The target is the regulatory protein RecX from Methylophilaceae.

Target sequence: MRKATPSLRERALGYLTRREYSRQELHRKLLPYAGEEDLDGLLDEFSKRGWISDARYVDQMVHARKGKYGSLKVAHELRAQGVAEELVDKAVTEVRKEELETARNLWRKKFGAQPDSREEWAKQARFLQSRGFGMDTIKAVLRGEPDDE

Starting binder sequence: MSDLEHAERFGRVYRALHRRYRRVRARAEAQGAEQDVADLDTAARLLEQALQDALRKRLGGGATDDEADQATRVFYQKALILSLVLNYVQARQ

This is the structural model for those sequences.
């Protein structure tokens, strides 16, 4: 027989053994395979047993993003995956602890020189914003907008 | 950490979890807990496959550093999941 198709439960465990998932992300991954099975019931069971955990998903995401991205990007990604705001706030707080240092390191690698015009300031600010840094952090790194000549 | 140090740690983690798996599985089977046995077997099989993959990538010479690091993360994630399944099943025995 060539039909050793994994059950929905086996697929769920398979995903979780590769990495942490938020409940919403795992739901999306499993939906194509659920058919008429009770996917929400399965995920309720896994959540009750602690086999899925939005909290662990957040911890893993924060670890992967620290040193590379600002807190706004982390918050956006977590919200897109259905993470509750309480956990998003904790993640943001944790990322913010090193956010200025992270932004300065990225800025140094990309530019390395303070902007000398309004146009250059805006260019550098857009780069840092694309990495998820807030304006207060960006202003601290760029030391405010220079005057136009 | 060197490749050899990683491989030694994989072995220690695997052996500890595998001994626990055998013990908890035997009791679950004797108690007729068929779904618990199935869950344990699924998690244990995936961990064994990840062990073999991680060892090959650390000791086989053909993997990039990134590939070896990824296989290592997958191994520890599978170890975590087996540990969580073990914790749940054992608590109800």
């Amino acid at each position: 027989m060539r039909k050793a198709t994994p059950s929905l439960r086996e697929r769920a465990l398979g995903y979780l053994t590769r990495r942490e998932y938020s409940r919403q992300e795992l739901h999306r991954k499993l939906l194509p395979y659920a058919g008429e099975e009770d996917l929400d019931g399965l995920l309720d069971e896994f959540s009750k047993r602690g086999w899925i955990s939005d909290a662990r998903y957040v911890d893993q995401m924060v670890h992967a993003r620290k040193g590379k991205y600002g807190s706004l990007k982390v918050a956006h990604e977590l919200r897109a995956q259905g993470v509750a705001e309480e956990l998003v706030d904790k993640a943001v707080t944790e990322v913010r602890k090193e956010e200025l240092e992270t932004a300065r390191n990225l800025w140094r690698k990309k530019f390395g020189a303070q902007p000398d015009s309004r146009e250059e300031w805006a260019k550098q600010a857009r780069f840092l914003q694309s990495r998820g840094f807030g304006m207060d952090t960006i202003k601290a790194v760029l030391r405010g907008e220079p005057d136009d000549e | 950490m060197s490749d050899l140090e990683h491989a030694e740690r994989f072995g220690r983690v695997y052996r500890a979890l595998h001994r626990r798996y055998r013990r908890v599985r035997a009791r679950a089977e004797a108690q007729g807990a068929e779904q618990d046995v199935a869950d344990l077997d699924t998690a244990a099989r995936l961990l064994e496959q990840a062990l073999q993959d991680a060892l090959r990538k650390r000791l086989g010479g053909g993997a990039t550093d990134d590939e070896a690091d990824q296989a290592t993360r997958v191994f520890y994630q599978k170890a975590l999941i087996l540990s969580l399944v073990l914790n749940y099943v054992q608590a109800r025995q």

All structures and outcomes described here are computational predictions, and none has been measured experimentally.

The first design makes the substitution L84Y in the starting binder, which serves as the initial reference. L84, on binder helix 3, rests against target W51. The variant is a much poorer predicted binder. The model cannot place it reliably, perhaps because tyrosine is too large for the space beside W51.

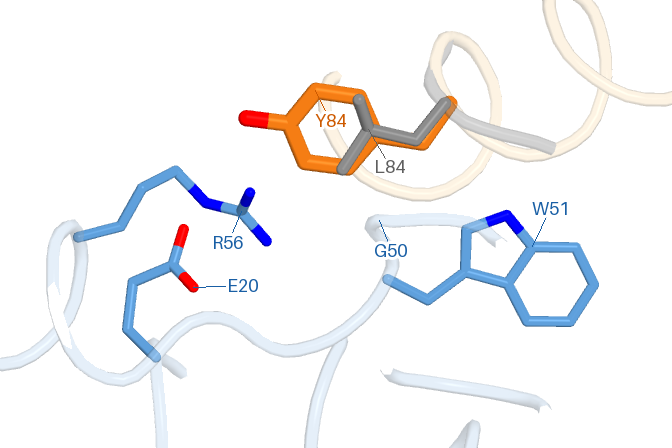
L84Y near target E20, G50, W51 and R56, with the old side chain in gray, the new one in orange and target residues in blue. Dashes in these pictures mark polar contacts in a single prediction; only those that persist from model to model count as bonds in the text.

Y88W, one turn further along helix 3, replaces a tyrosine that contacts target R49 and W51. This design is predicted to bind more tightly and becomes the reference. W88 lies against R49, although the W51 contact is not retained in this model. The broader indole ring may offer a better surface for the arginine side chain.

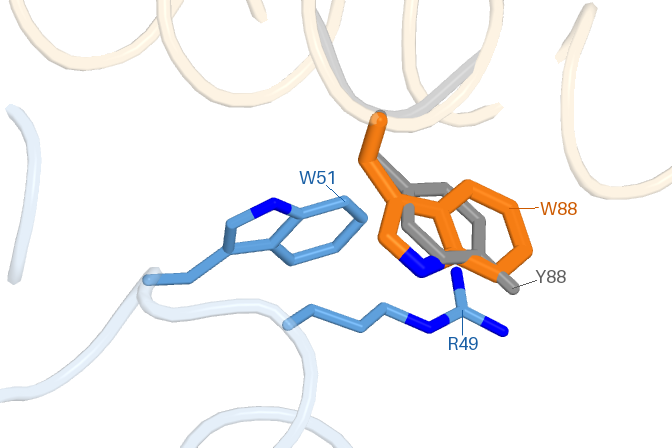
Y88W with target R49 and W51.

L47H alters a helix 2 residue that has no consistent contact with the target. Predicted binding is essentially unchanged, and the reference keeps leucine. Histidine does not engage the target either, which probably explains the neutral result.

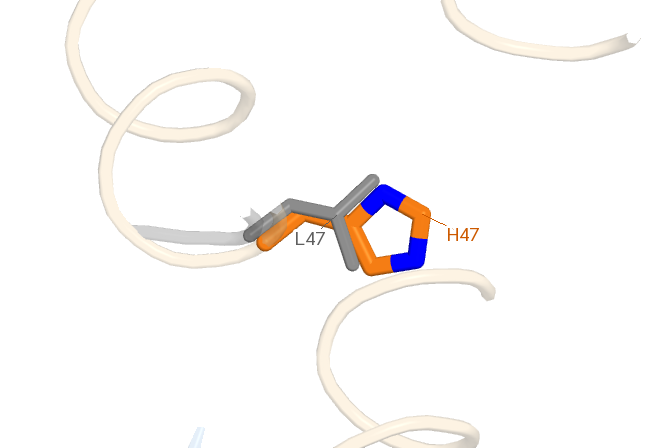
L47H, with no target residue near enough to be drawn.

On helix 2, D39 forms salt bridges with target R9 and R49 and lies against R9 and W51. With D39G, the binder is far less likely to bind, by the model, and no dependable complex emerges. Glycine removes the negative charge that pairs with the arginines, and its flexibility may also weaken the helix.

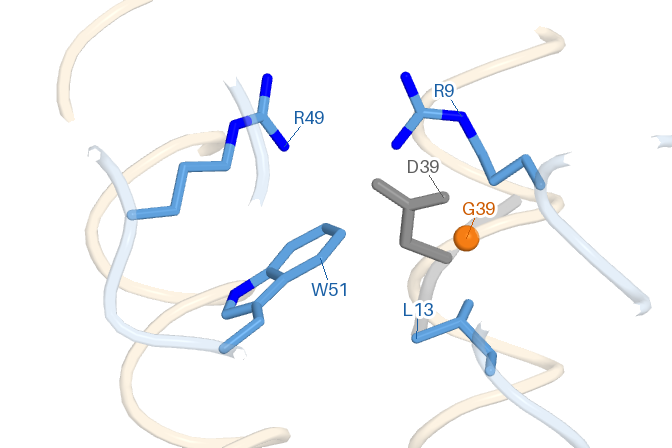
D39G with target R9, L13, R49 and W51.

L46Y exchanges a helix 2 leucine that touches target T17. The result is a poorer predicted binder, so leucine stays. Y46 keeps the T17 contact and also reaches G14, so lost contacts do not explain the decline. A rigid ring may fit less comfortably against this face of the target helix.

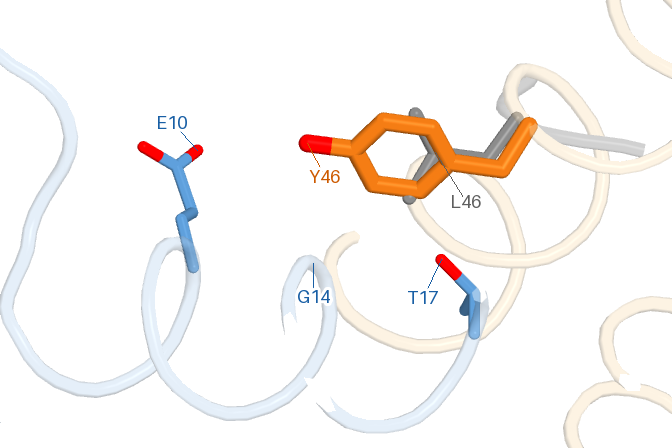
L46Y with target E10, G14 and T17.

W88Q puts glutamine in place of the tryptophan lying against target R49. The design is predicted to bind much more weakly, and its position on the target is uncertain. A small polar amide probably cannot supply the flat surface that tryptophan or tyrosine presents to the arginine.

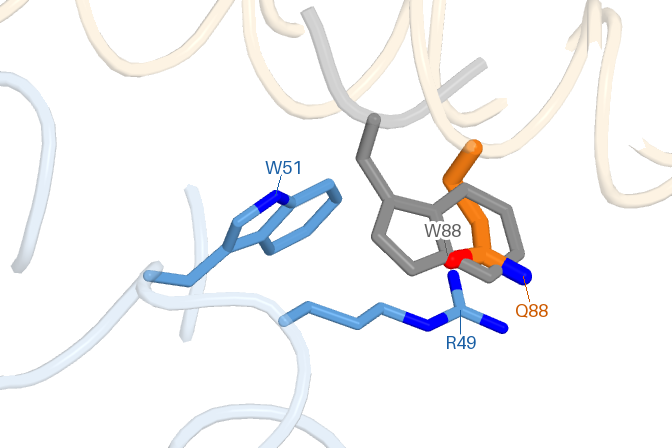
W88Q with target R49 and W51.

Q77, on helix 3, hydrogen bonds to the backbone of target L16 and contacts T17, R18 and R19. The Q77D design is a far poorer predicted binder, with no well-defined docking arrangement. Aspartate is shorter and cannot donate a hydrogen bond to a backbone carbonyl. Its charge may also be unfavorable near target E20, despite the neighboring arginines.

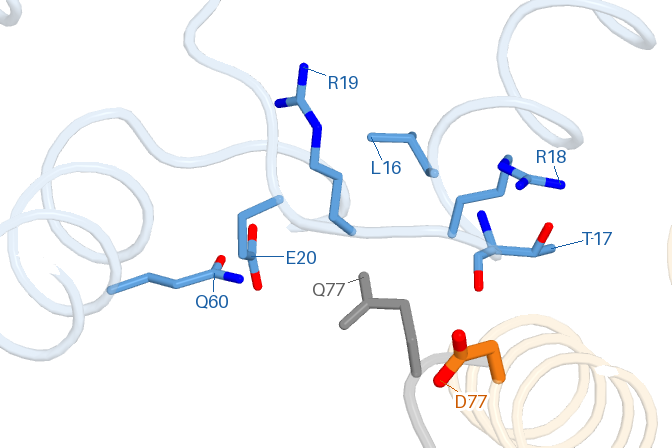
Q77D with target L16, T17, R18, R19, E20 and Q60.

W88L substitutes an aliphatic side chain for the ring that covers target R49. By the model, this variant is much less likely to bind, and it cannot be docked with any certainty. Taken with W88Q, the result suggests that position 88 needs an aromatic face and that hydrophobicity alone is insufficient.

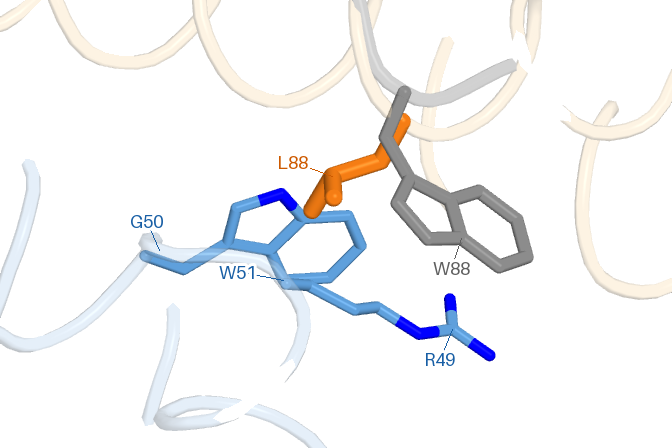
W88L, superimposed on the reference pose, with target R49, G50 and W51.

The next design combines Q35V, D39E and L46F, all on helix 2. In the reference, Q35 touches target R9, D39 pairs with R9 and R49 while contacting W51, and L46 meets T17. The combination is predicted to bind far more weakly and yields no trustworthy pose. Glutamate keeps the charge but may misplace it, valine is a poor helix former, and phenylalanine adds a ring where tyrosine was unfavorable. Their effects cannot be separated.

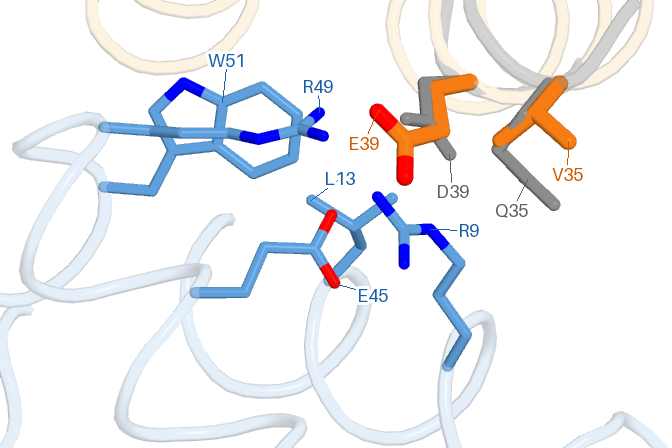
D39E and Q35V, superimposed on the reference pose, with target R9, L13, E45, R49 and W51.

D36L, L46I and L80M are introduced together. L46 contacts target T17, whereas D36 only grazes R49, and L80, on helix 3, only grazes E20 and R56. This is a much poorer predicted binder, for which the model settles on no reliable complex. Loss of an acid near R49 or altered branching beside T17 could contribute, but no single substitution can be held responsible.

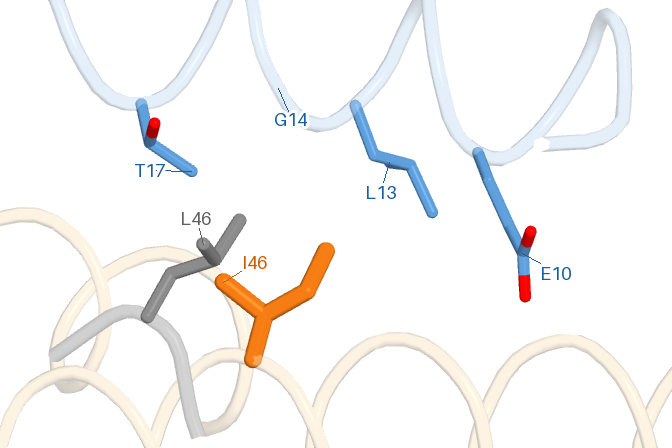
L46I with target E10, L13, G14 and T17.

I81S changes the helix 3 residue seated against target L16 and T17. The model finds the variant far less likely to bind and leaves its placement unresolved. A small, polar serine probably leaves a gap where isoleucine covers a largely nonpolar patch.

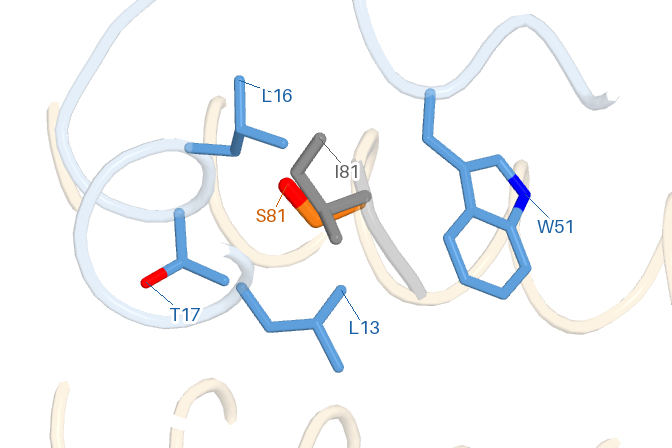
I81S, superimposed on the reference pose, with target L13, L16, T17 and W51.

Another design carries Q35L, D36Y and V74F. Q35 lies against target R9, D36 has marginal contact with R49, and V74, on helix 3, brushes T17 and R18. Much weaker binding is predicted, with no credible pose. The substitutions add hydrophobic bulk beside arginines and remove a negative charge. Either could be unfavorable, and the individual contributions are unknown.

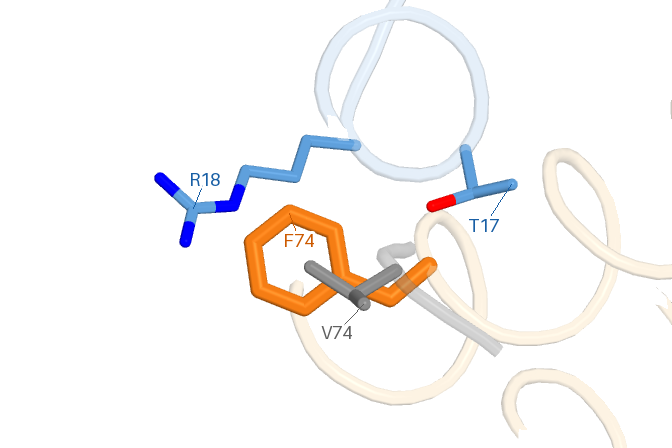
V74F with target T17 and R18.

V85F enlarges a helix 3 residue that sits against target W51. The design is a far poorer predicted binder, and its orientation on the target is undetermined. As with L84Y, an aromatic ring may overfill the space around W51 and hold the helix away.

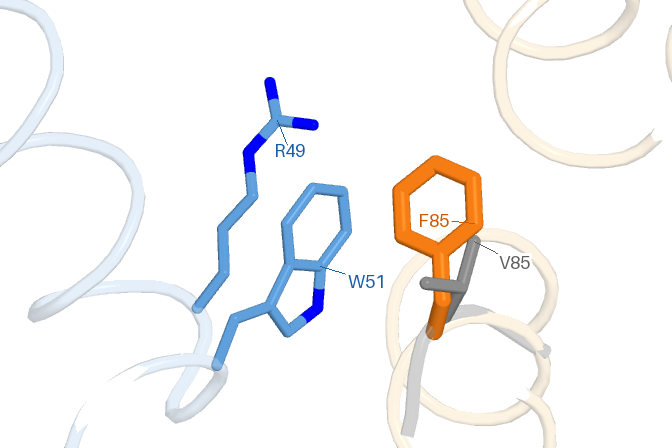
V85F, superimposed on the reference pose, with target R49 and W51.

D39I, T42Y and L84W span both contacting helices. D39 makes the salt bridges to target R9 and R49 and touches W51, T42 contacts L13, and L84 contacts W51. Together they give a design that is much less likely to bind, by the model, with no convincing bound structure. Charge loss at 39 and crowding at 84 would agree with the earlier single substitutions, while the effect of T42Y cannot be isolated.

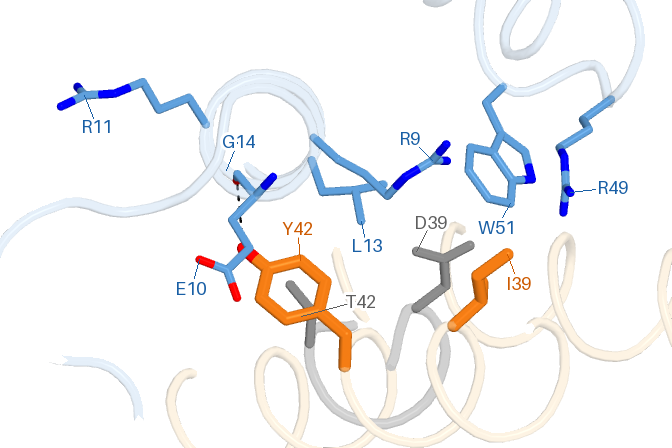
D39I and T42Y with target R9, E10, R11, L13, G14, R49 and W51.

I81F, L84V and W88E all fall on helix 3, where I81 contacts target L16 and T17, L84 contacts W51, and W88 contacts R49. The variant is predicted to bind much more weakly. F81 extends its contacts to L13 and W51, V84 only skims G50 and W51, and E88 forms a salt bridge with R49. Elsewhere, binder D36 gains a salt bridge to R49 and binder K78 a hydrogen bond to T17, but Q77 loses both its hydrogen bond to the L16 backbone and its contact with T17. The new interactions apparently do not compensate for these losses, the looser fit at 84 and the missing ring at 88, although the causes cannot be disentangled.

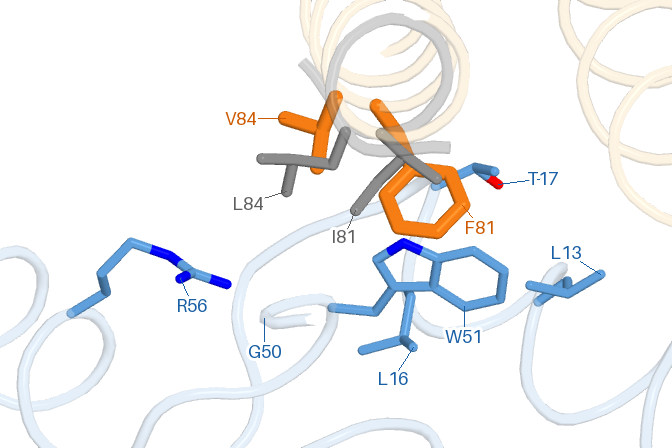
I81F and L84V with target L13, L16, T17, G50, W51 and R56.

A further design combines A33R, E34T and K78S. A33, in a loop, and E34, at the start of helix 2, make no persistent target contact, while K78, on helix 3, lies against target T17. This design is a much better predicted binder and becomes the reference, with all three substitutions retained. R33 and T34 remain clear of the target. S78 keeps the T17 contact and hydrogen bonds to its backbone, and a main-chain hydrogen bond also joins the two residues. Binder T42, L46 and V74 gain contacts with target E10, L13 and R18, respectively. Replacing a long lysine near the target's arginines with a small, neutral serine may allow a closer approach. K78S is not tested alone, however, and the other two substitutions could act through the binder's conformation.

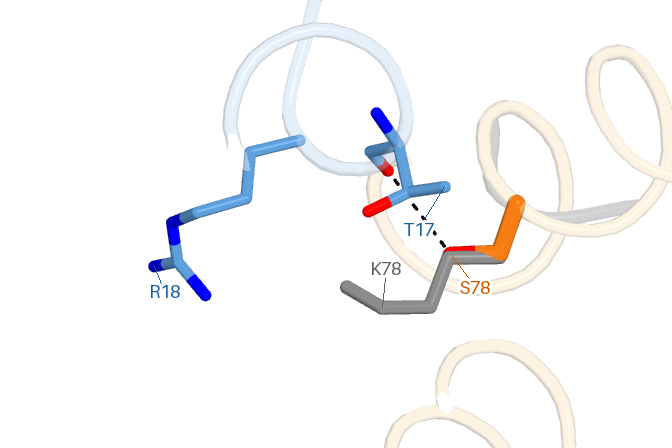
K78S with target T17 and R18.

L46D, Q77E and I81K place charges in the interface. In the new reference, L46 contacts target L13 and T17, and I81 contacts L16 and T17. Q77 hydrogen bonds to E20 and the L16 backbone and lies along T17, R18 and R19. By the model, the variant is far less likely to bind, and the reference stands. The binder adopts a different pose, in which E77 touches W51 and neither D46 nor K81 holds a stable contact. The original pose would probably bury charges against nonpolar surface and lack a hydrogen bond donor at 77, though the share of each substitution is unknown.

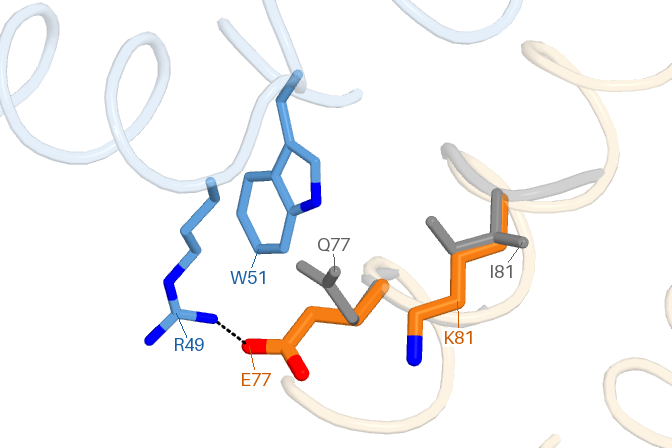
Q77E and I81K, with the old binder superimposed on the new pose, beside target R49 and W51.

The best design overall carries A33R, E34T, K78S and Y88W. It is a much better predicted binder than the starting sequence, and its interface is modelled with confidence.

Final binder sequence: MSDLEHAERFGRVYRALHRRYRRVRARAEAQGRTQDVADLDTAARLLEQALQDALRKRLGGGATDDEADQATRVFYQSALILSLVLNWVQARQ

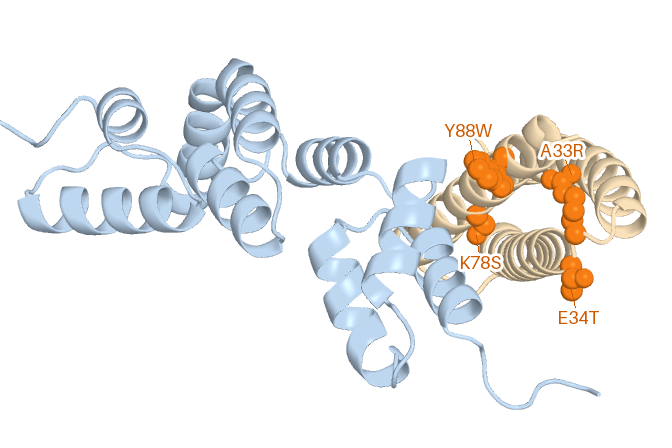
The final complex, with the target in pale blue, the binder in pale orange and side chains that differ from the start as orange spheres.

The predictions favor a binder whose helices 2 and 3 fit closely against the target segment from R9 to E20 and against R49 and W51. Medium-sized aliphatic side chains suit the center: L46 against target L13 and T17, I81 against L16 and T17, and L84 and V85 against W51. Position 88 favors an aromatic ring over target R49, with tryptophan ahead of tyrosine. In the final model, W88 also touches W51, and L84 adds a backbone hydrogen bond to that residue.

The favored polar residues are aspartate at 39, forming a salt bridge with target R9, and glutamine at 77, hydrogen bonding to E20 and the L16 backbone. A small serine at 78 can bond to the T17 backbone, although its benefit is seen only alongside R33 and T34. Binder Q35, T42 and V74 complete the contact surface.

The predictions disfavor aromatic rings at 46, 84 and 85, glycine at 39, aspartate at 77, serine at 81, and glutamine or leucine at 88. Combined substitutions also argue against placing charges in the nonpolar center or hydrophobic bulk beside the target's arginines. Added contacts do not by themselves improve predicted binding, and appear useful only when the close fit and the backbone hydrogen bonds are preserved.